The target is a nuclear transport factor 2 family protein from Spirosoma.

Target sequence: MKTNPNQGQALFQTLLDAFNQDWQTVIDLFTDDAFIEYPYAPSIGVPARLNKDNYRAHLQNILPQMPGIAFSNVRVYPLQQPYTYWAEVHGETTMPATGNLYRQDYVMFFTIAGNQFSRYREYWNPVAFLQASGQDTLTTPLLKS

Starting binder: GLTSKQALDIVANIFASAPNADAAVVELAKYAKGLSKADRETLRQAAIDYIRDQLGERWVDRYFN

The two are predicted to dock like this:
Amino acid sequence: MKTNPNQGQALFQTLLDAFNQDWQTVIDLFTDDAFIEYPYAPSIGVPARLNKDNYRAHLQNILPQMPGIAFSNVRVYPLQQPYTYWAEVHGETTMPATGNLYRQDYVMFFTIAGNQFSRYREYWNPVAFLQASGQDTLTTPLLKS
Amino acid sequence: GLTSKQALDIVANIFASAPNADAAVVELAKYAKGLSKADRETLRQAAIDYIRDQLGERWVDRYFN
Repeated sequence: MKTNPNQGQALFQTLLDAFNQDWQTVIDLFTDDAFIEYPYAPSIGVPARLNKDNYRAHLQNILPQMPGIAFSNVRVYPLQQPYTYWAEVHGETTMPATGNLYRQDYVMFFTIAGNQFSRYREYWNPVAFLQASGQDTLTTPLLKS
Repeated sequence: GLTSKQALDIVANIFASAPNADAAVVELAKYAKGLSKADRETLRQAAIDYIRDQLGERWVDRYFN
């Protein structure tokens, strides 16, 4: 069975649009048993793995920090596994708490079930986030030992 | 009193809601002040387990060692 490129691309675009709406519009795109991952987040003290309810709580916290995020260069690639995709996108916003420009090149891996995400993995550069959010003290990692 | 599962769910929610681990630990400490000694110990162990699993051992060391 081959992964349908159009289905993943459409759902991913819907997700990107939802990030500019509200947390409920985002969370409604996820299955009840959805599994969300942030593989690089632990380096700055953000949890690596969230269930749907934890993701809701996270979105309620994070979305107000990134209002009006502008997405560009959207690329979605169907993978060999059925209903599974790799995606890349550029995002930019000014974070209101600091006035700093946040720029990020995201990579996502996701699996869909019906018209929802059942698995969603989002890779992002934690240094870019820390600098834009003014959280530099959280970057005192083992590298300074 | 708190079960280990209840404590882990509380910890997970606090960490998911906070902007970062430092802020989450502050909120966890505030929550713990309303608990019995036994329930604080259950919560402390759940926090250690959660942080180790989700963030890694260096974060456990940062807050607990």

Every structure here is computed rather than measured, as is every verdict on whether a mutation strengthens, weakens or preserves binding.

Assuming the binder acquires R58K, the complex is predicted to be about as stable as before. Arg58, in the binder's fourth helix, donates a hydrogen bond to the backbone of the target's Ser43. Lysine keeps the positive charge but is shorter and finds no lasting partner. Since losing the bond has no apparent cost, it probably contributes little. The starting sequence remains the working design.

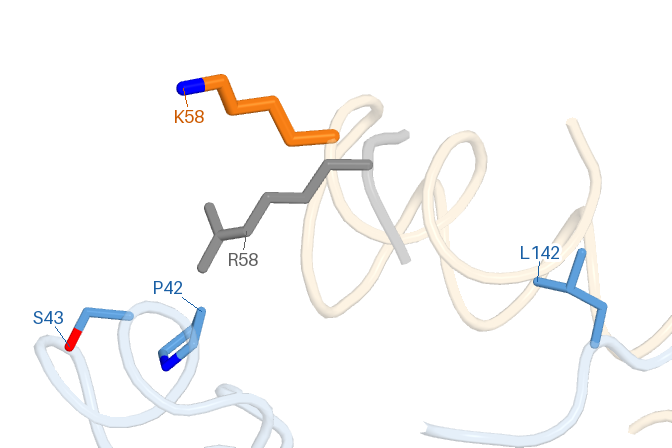
Close-up of R58K with the target's Pro42, Ser43 and Leu142, showing the old side chain in gray, the new one in orange and target residues in blue. The close-ups each come from a single predicted structure, whose polar contacts are dashed; the text follows the consensus of the predictions, so the two can differ.

With Q6E+W59Y in place, predicted binding falls. Position 6, in the first helix, makes no regular contact as either glutamine or glutamate. Trp59, in the fourth helix, hydrogen-bonds to the backbone of the target's Pro42 and lies against Ile44 and Gly45. Tyrosine still bonds to Pro42, still rests on Gly45 and even adds a bond to the Gly45 backbone, but it gives up Ile44. The smaller ring's reduced coverage is a plausible cause, although the added charge at position 6 cannot be ruled out. Neither mutation is kept.

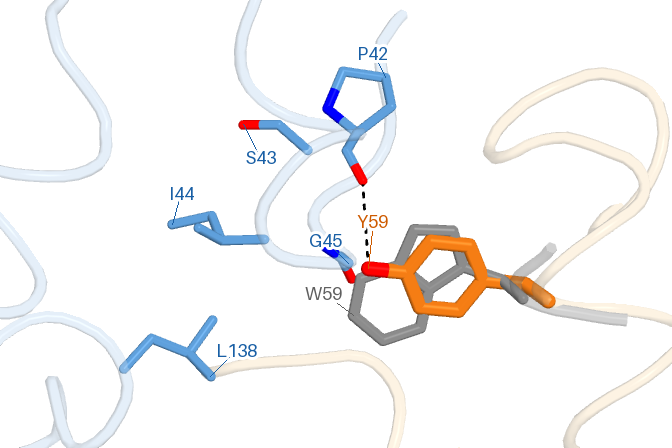
Close-up of W59Y with the target's Pro42, Ser43, Ile44, Gly45 and Leu138.

Judged against the working design, the N13E+A18S mutant has a firmer predicted hold on the target. Asn13, in the first helix, only grazes the target's Asp53, Asn54, Arg56 and Ala57. Glutamate reaches farther and forms a salt bridge with Arg56, at the price of bringing its charge near that of Asp53. Position 18, in the loop after that helix, just brushes the target's Asn61 as either alanine or serine. The salt bridge is the likelier source of the gain, though this pairing cannot separate the two effects. Both mutations enter the working design.

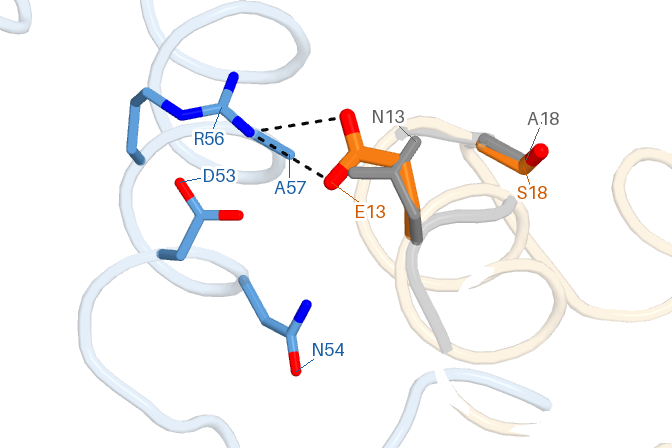
Close-up of N13E+A18S with the target's Asp53, Asn54, Arg56 and Ala57.

Introduced into this binder, F15M+R40K improves modelled binding. Phe15, in the first helix, sits against the target's Pro47, and methionine preserves that contact with a more flexible nonpolar chain. Position 40, in the third helix, is clear of the target before and after. Elsewhere in the binder, Tyr50 eases away from Pro47 and Arg58 loses its bond to Ser43. Methionine may fit the proline more comfortably, but the contacts do not really explain the gain. Both mutations are carried forward.

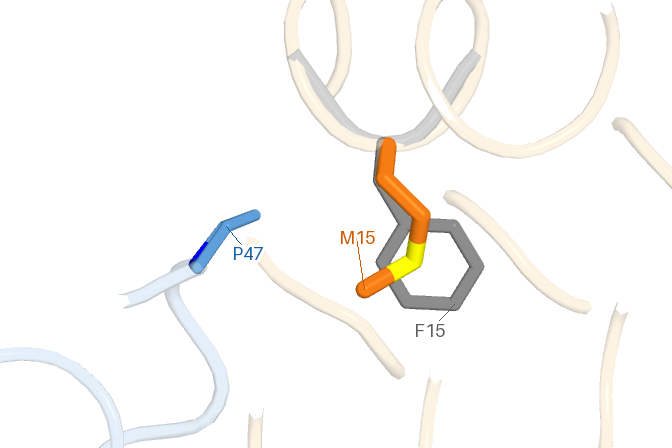
Close-up of F15M with the target's Pro47.

Should the binder acquire A16G+S18E, the complex is expected to be far less stable. Ala16, in the first helix, had rested on the target's Asn54, and Ser18 had been at the fringe of Asn61. The mutant cannot be placed on the target with any confidence, so there are no new contacts to interpret. Glycine removes the methyl group and tends to loosen a helix, while glutamate adds bulk and charge at the edge of the interface. Either could be responsible, and both are dropped.

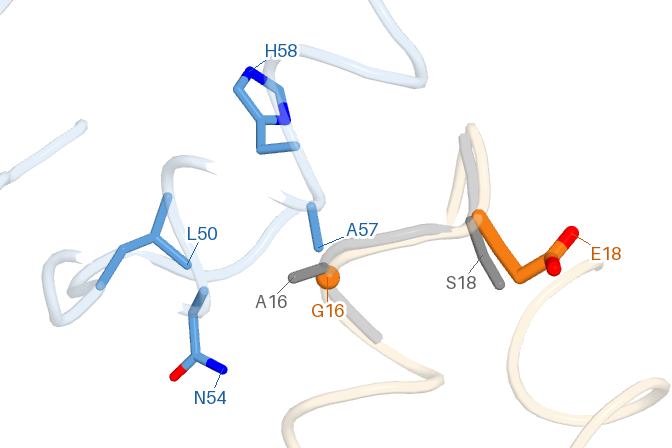
Close-up of A16G+S18E, laid onto the earlier design's pose, with the target's Leu50, Asn54, Ala57 and His58.

With D53S+Y63L in place, computed binding falls sharply. The binder's Asp53, in the third helix, holds the target's Arg49 through both a salt bridge and a backbone hydrogen bond. Serine, short and neutral, keeps neither, and the binder shifts on the target. Position 63, in the fourth helix, has no consistent contact as tyrosine or leucine. Losing the grip on Arg49 is the natural explanation, but replacing Tyr63 could also disturb the binder's own fold. The working design is unchanged.

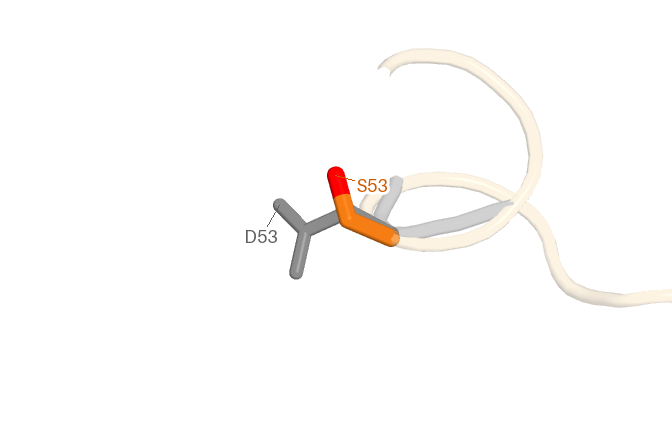
Close-up of D53S, with the old binder laid onto the new pose and no target residue near enough to be drawn.

Relative to the working design, the P19S+Y50F mutant is predicted to hold the target more loosely. Pro19, in the loop between the first two helices, skims the target's Val46 and Asn61, and serine adds only a glancing approach to Gln65. In the third helix, Tyr50 lies at the margin of the target's Pro47 and Arg49, whereas phenylalanine settles against Pro47. The binder's Arg58 also recovers its bond to Ser43. These gains do not account for a decline; perhaps serine gives up proline's rigidity and nonpolar surface with little in return. The pair is set aside.

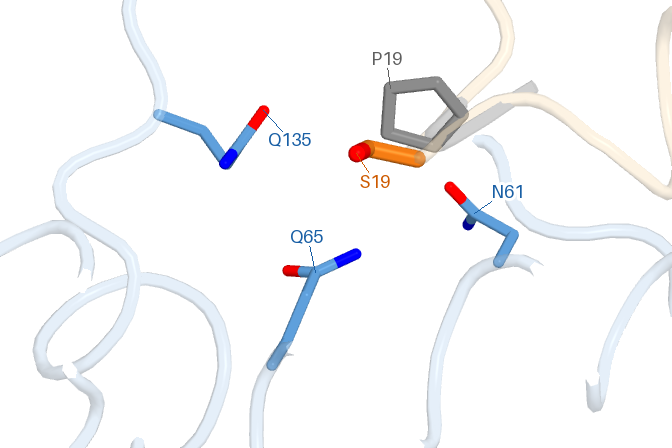
Close-up of P19S with the target's Asn61, Gln65 and Gln135.

On its own, P19M improves predicted binding. Where proline made only faint contact with the target's Val46 and Asn61, methionine extends from the loop to lie against Gln65 and Phe129. Its long, flexible, nonpolar chain is well suited to an aromatic neighbour, and the newly buried surface presumably outweighs any loss of loop stiffness. This time the gain belongs to one mutation, and Met19 joins the working design.

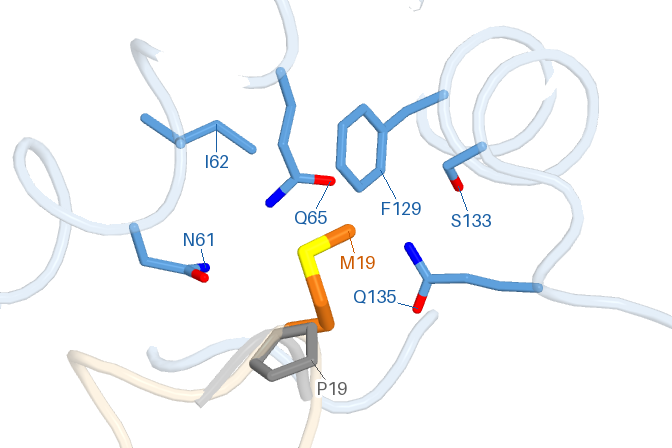
Close-up of P19M with the target's Asn61, Ile62, Gln65, Phe129, Ser133 and Gln135.

If the binder takes on K5E, the modelled complex is about as stable as before. Neither lysine nor glutamate at this first-helix position engages the target, which is probably why a full charge reversal passes unnoticed. The working design keeps Lys5.

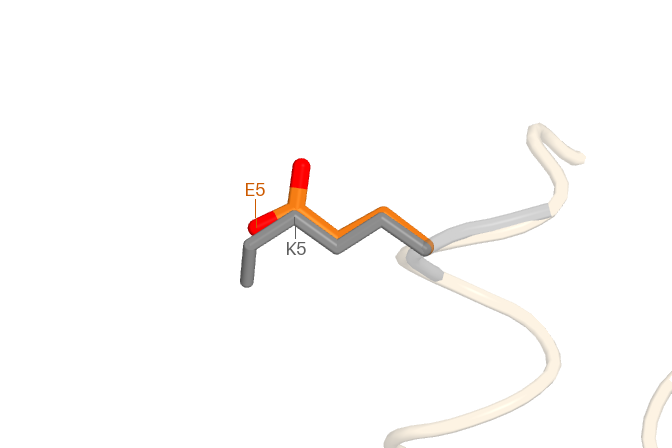
Close-up of K5E, with no target residue near enough to be drawn.

With M19K in place, predicted binding drops. Lysine loses methionine's contacts with the target's Gln65 and Phe129 and merely brushes Val46 and Asn61, much as proline did. The binder's Ser18 picks up a backbone hydrogen bond to Asn61, which evidently does not compensate. Lysine is at least as long as methionine, so reach alone seems insufficient: its charged tip is likely to prefer water to the surface around Phe129. Met19 stays.

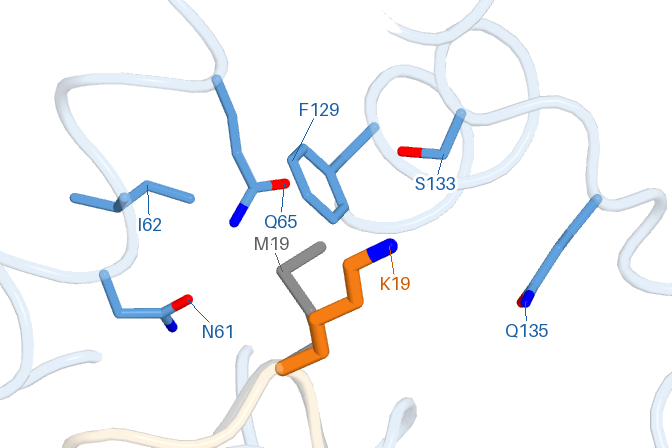
Close-up of M19K with the target's Asn61, Ile62, Gln65, Phe129, Ser133 and Gln135.

Set against the working design, the E13W mutant has a looser computed hold. Tryptophan leans on the target's Ala57 and removes the like-charge encounter with the target's Asp53, but it also forfeits the salt bridge to Arg56. The charge pair appears to be worth more than a large ring on this mostly polar patch, which supports the earlier reading of N13E+A18S. Glu13 is retained.

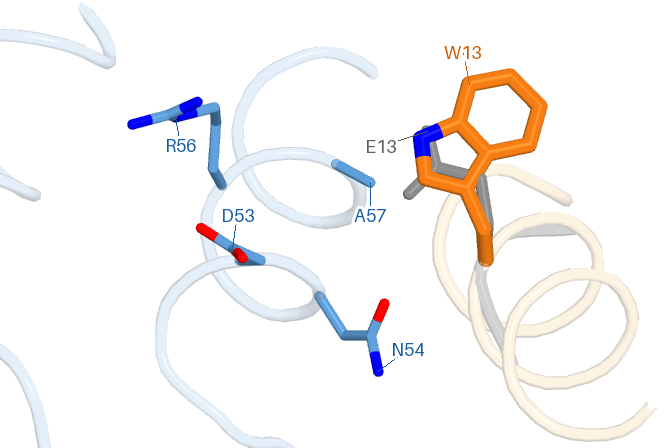
Close-up of E13W with the target's Asp53, Asn54, Arg56 and Ala57.

Introducing A21L severely impairs predicted binding. Ala21, in the second helix, sits against the target's Gly45, close enough for the two backbones to share a hydrogen bond. Leucine still touches Gly45, but that bond is gone, probably because the larger side chain props the chains apart. New contacts appear nearby: the binder's Ala16 makes a backbone hydrogen bond to the target's His58, Ser17 meets Ala57, and Met19 meets Ile62. They suggest a reseated interface, and they do not make up the loss. The mutation is not adopted.

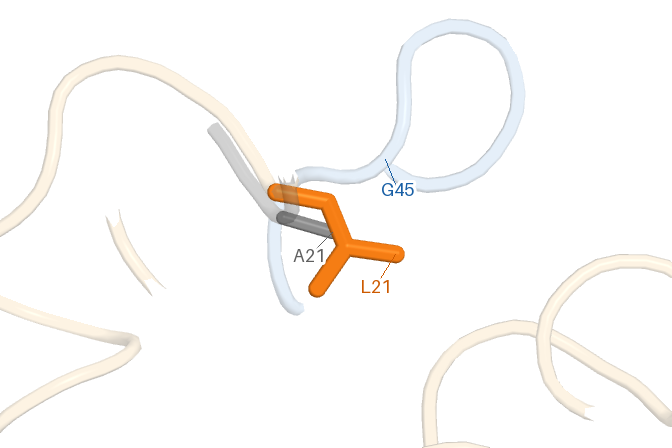
Close-up of A21L with the target's Gly45.

Assuming the binder acquires A16N+W59N, the complex is predicted to be much less stable. Asn16 keeps alanine's contact with the target's Asn54 and adds a backbone-to-backbone hydrogen bond with His58, while the binder's Ser18 gains a backbone bond to Asn61. At position 59, however, asparagine only grazes the target's Pro42, losing tryptophan's hydrogen bond there and its cover over Ile44 and Gly45. That looks like the main damage, and it fits the milder decline seen with tyrosine, which retained more of these contacts. A cost from Asn16 remains possible, and neither mutation is kept.

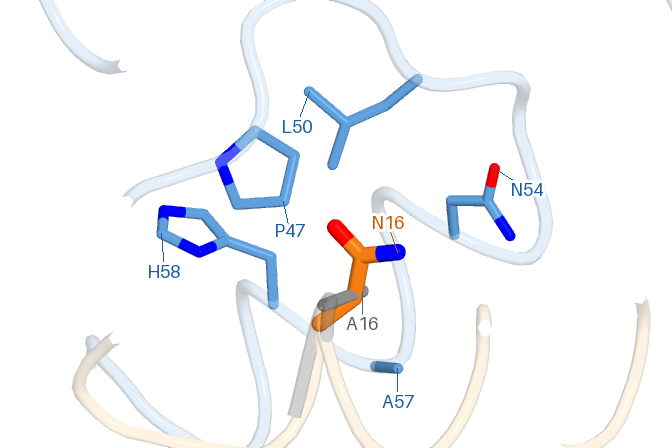
Close-up of A16N with the target's Pro47, Leu50, Asn54, Ala57 and His58.

With S4D in place, modelled binding stays level. Position 4, early in the first helix, has no sustained contact with the target as serine or aspartate, so the new charge has no obvious partner to attract or repel. The working design keeps Ser4.

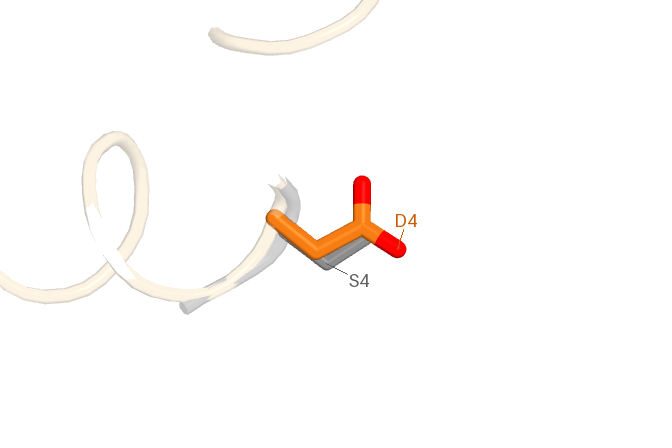
Close-up of S4D, with no target residue near enough to be drawn.

Compared with the working design, the G1M+V26K mutant's predicted hold is neither firmer nor looser. Position 1 is the binder's amino terminus and position 26 is in its second helix. Both stay out of the interface before and after, which would explain their tolerance of added bulk and charge. Neither mutation is carried forward.

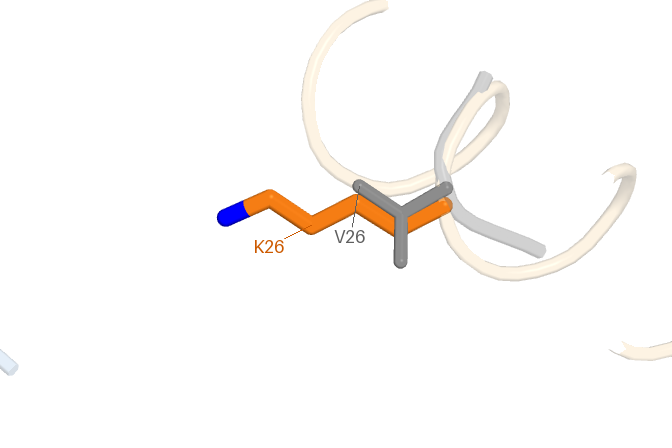
Close-up of V26K, with no target residue near enough to be drawn.

Introduced together, G1M+K5E has no appreciable effect on computed binding. Again, neither the terminal residue nor position 5 makes regular contact with the target, in keeping with the earlier mutants that carried these mutations. The working design stands.

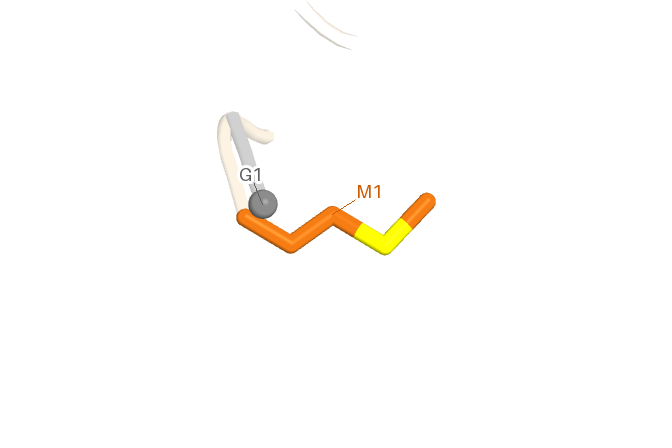
Close-up of G1M, with no target residue near enough to be drawn.

The best design overall carries N13E+F15M+A18S+P19M+R40K. It is predicted to bind far better than the starting binder, and its interface is modelled with confidence.

Final binder: GLTSKQALDIVAEIMASSMNADAAVVELAKYAKGLSKADKETLRQAAIDYIRDQLGERWVDRYFN

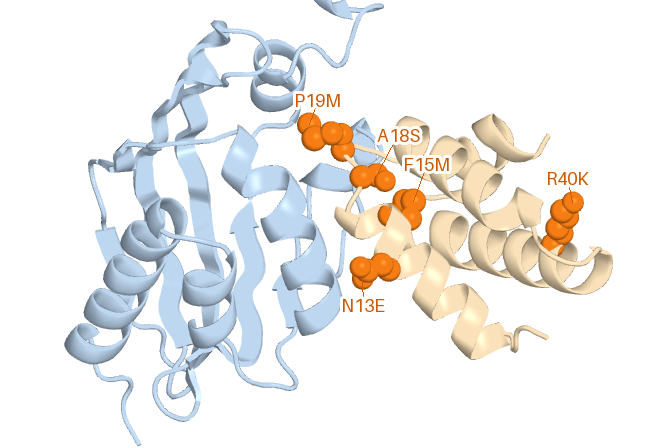
The whole final complex, with the target in pale blue, the binder in pale orange and the side chains that differ from the start as orange spheres.

The predictions favor a binder that fits closely along the target's stretch from Pro42 to Arg49. That calls for a small side chain at binder position 21, where alanine permits the backbone bond to Gly45, and apparently a large aromatic at 59, where tryptophan bonds to Pro42 and covers Ile44 and Gly45. An acidic residue at 53 pairs with Arg49, and methionine at 15 rests on Pro47. Three binder residues that were never varied also contribute contacts: Leu55 lies against Pro42, Gly45 and Val46; Gln54 rests on Pro47 and Arg49 and bonds to the backbone of Ala48 and Arg49; and Asn20 hydrogen-bonds to Gln135.

Beyond that stretch, the models prefer glutamate at binder position 13 for the target's Arg56, and a long nonpolar side chain at 19 for Gln65 and Phe129. Alanine is the safest choice at 16, against Asn54, although its replacements were only tried alongside other mutations. The things to avoid are bulk at 21, lysine at 19, trading the salt bridge at 13 for a large ring, and probably shrinking 59 or removing the charge at 53. The mutations tried at positions 1, 4, 5, 26 and 58 make little predicted difference, and extra hydrogen bonds at the margins do not rescue designs that give up the central contacts.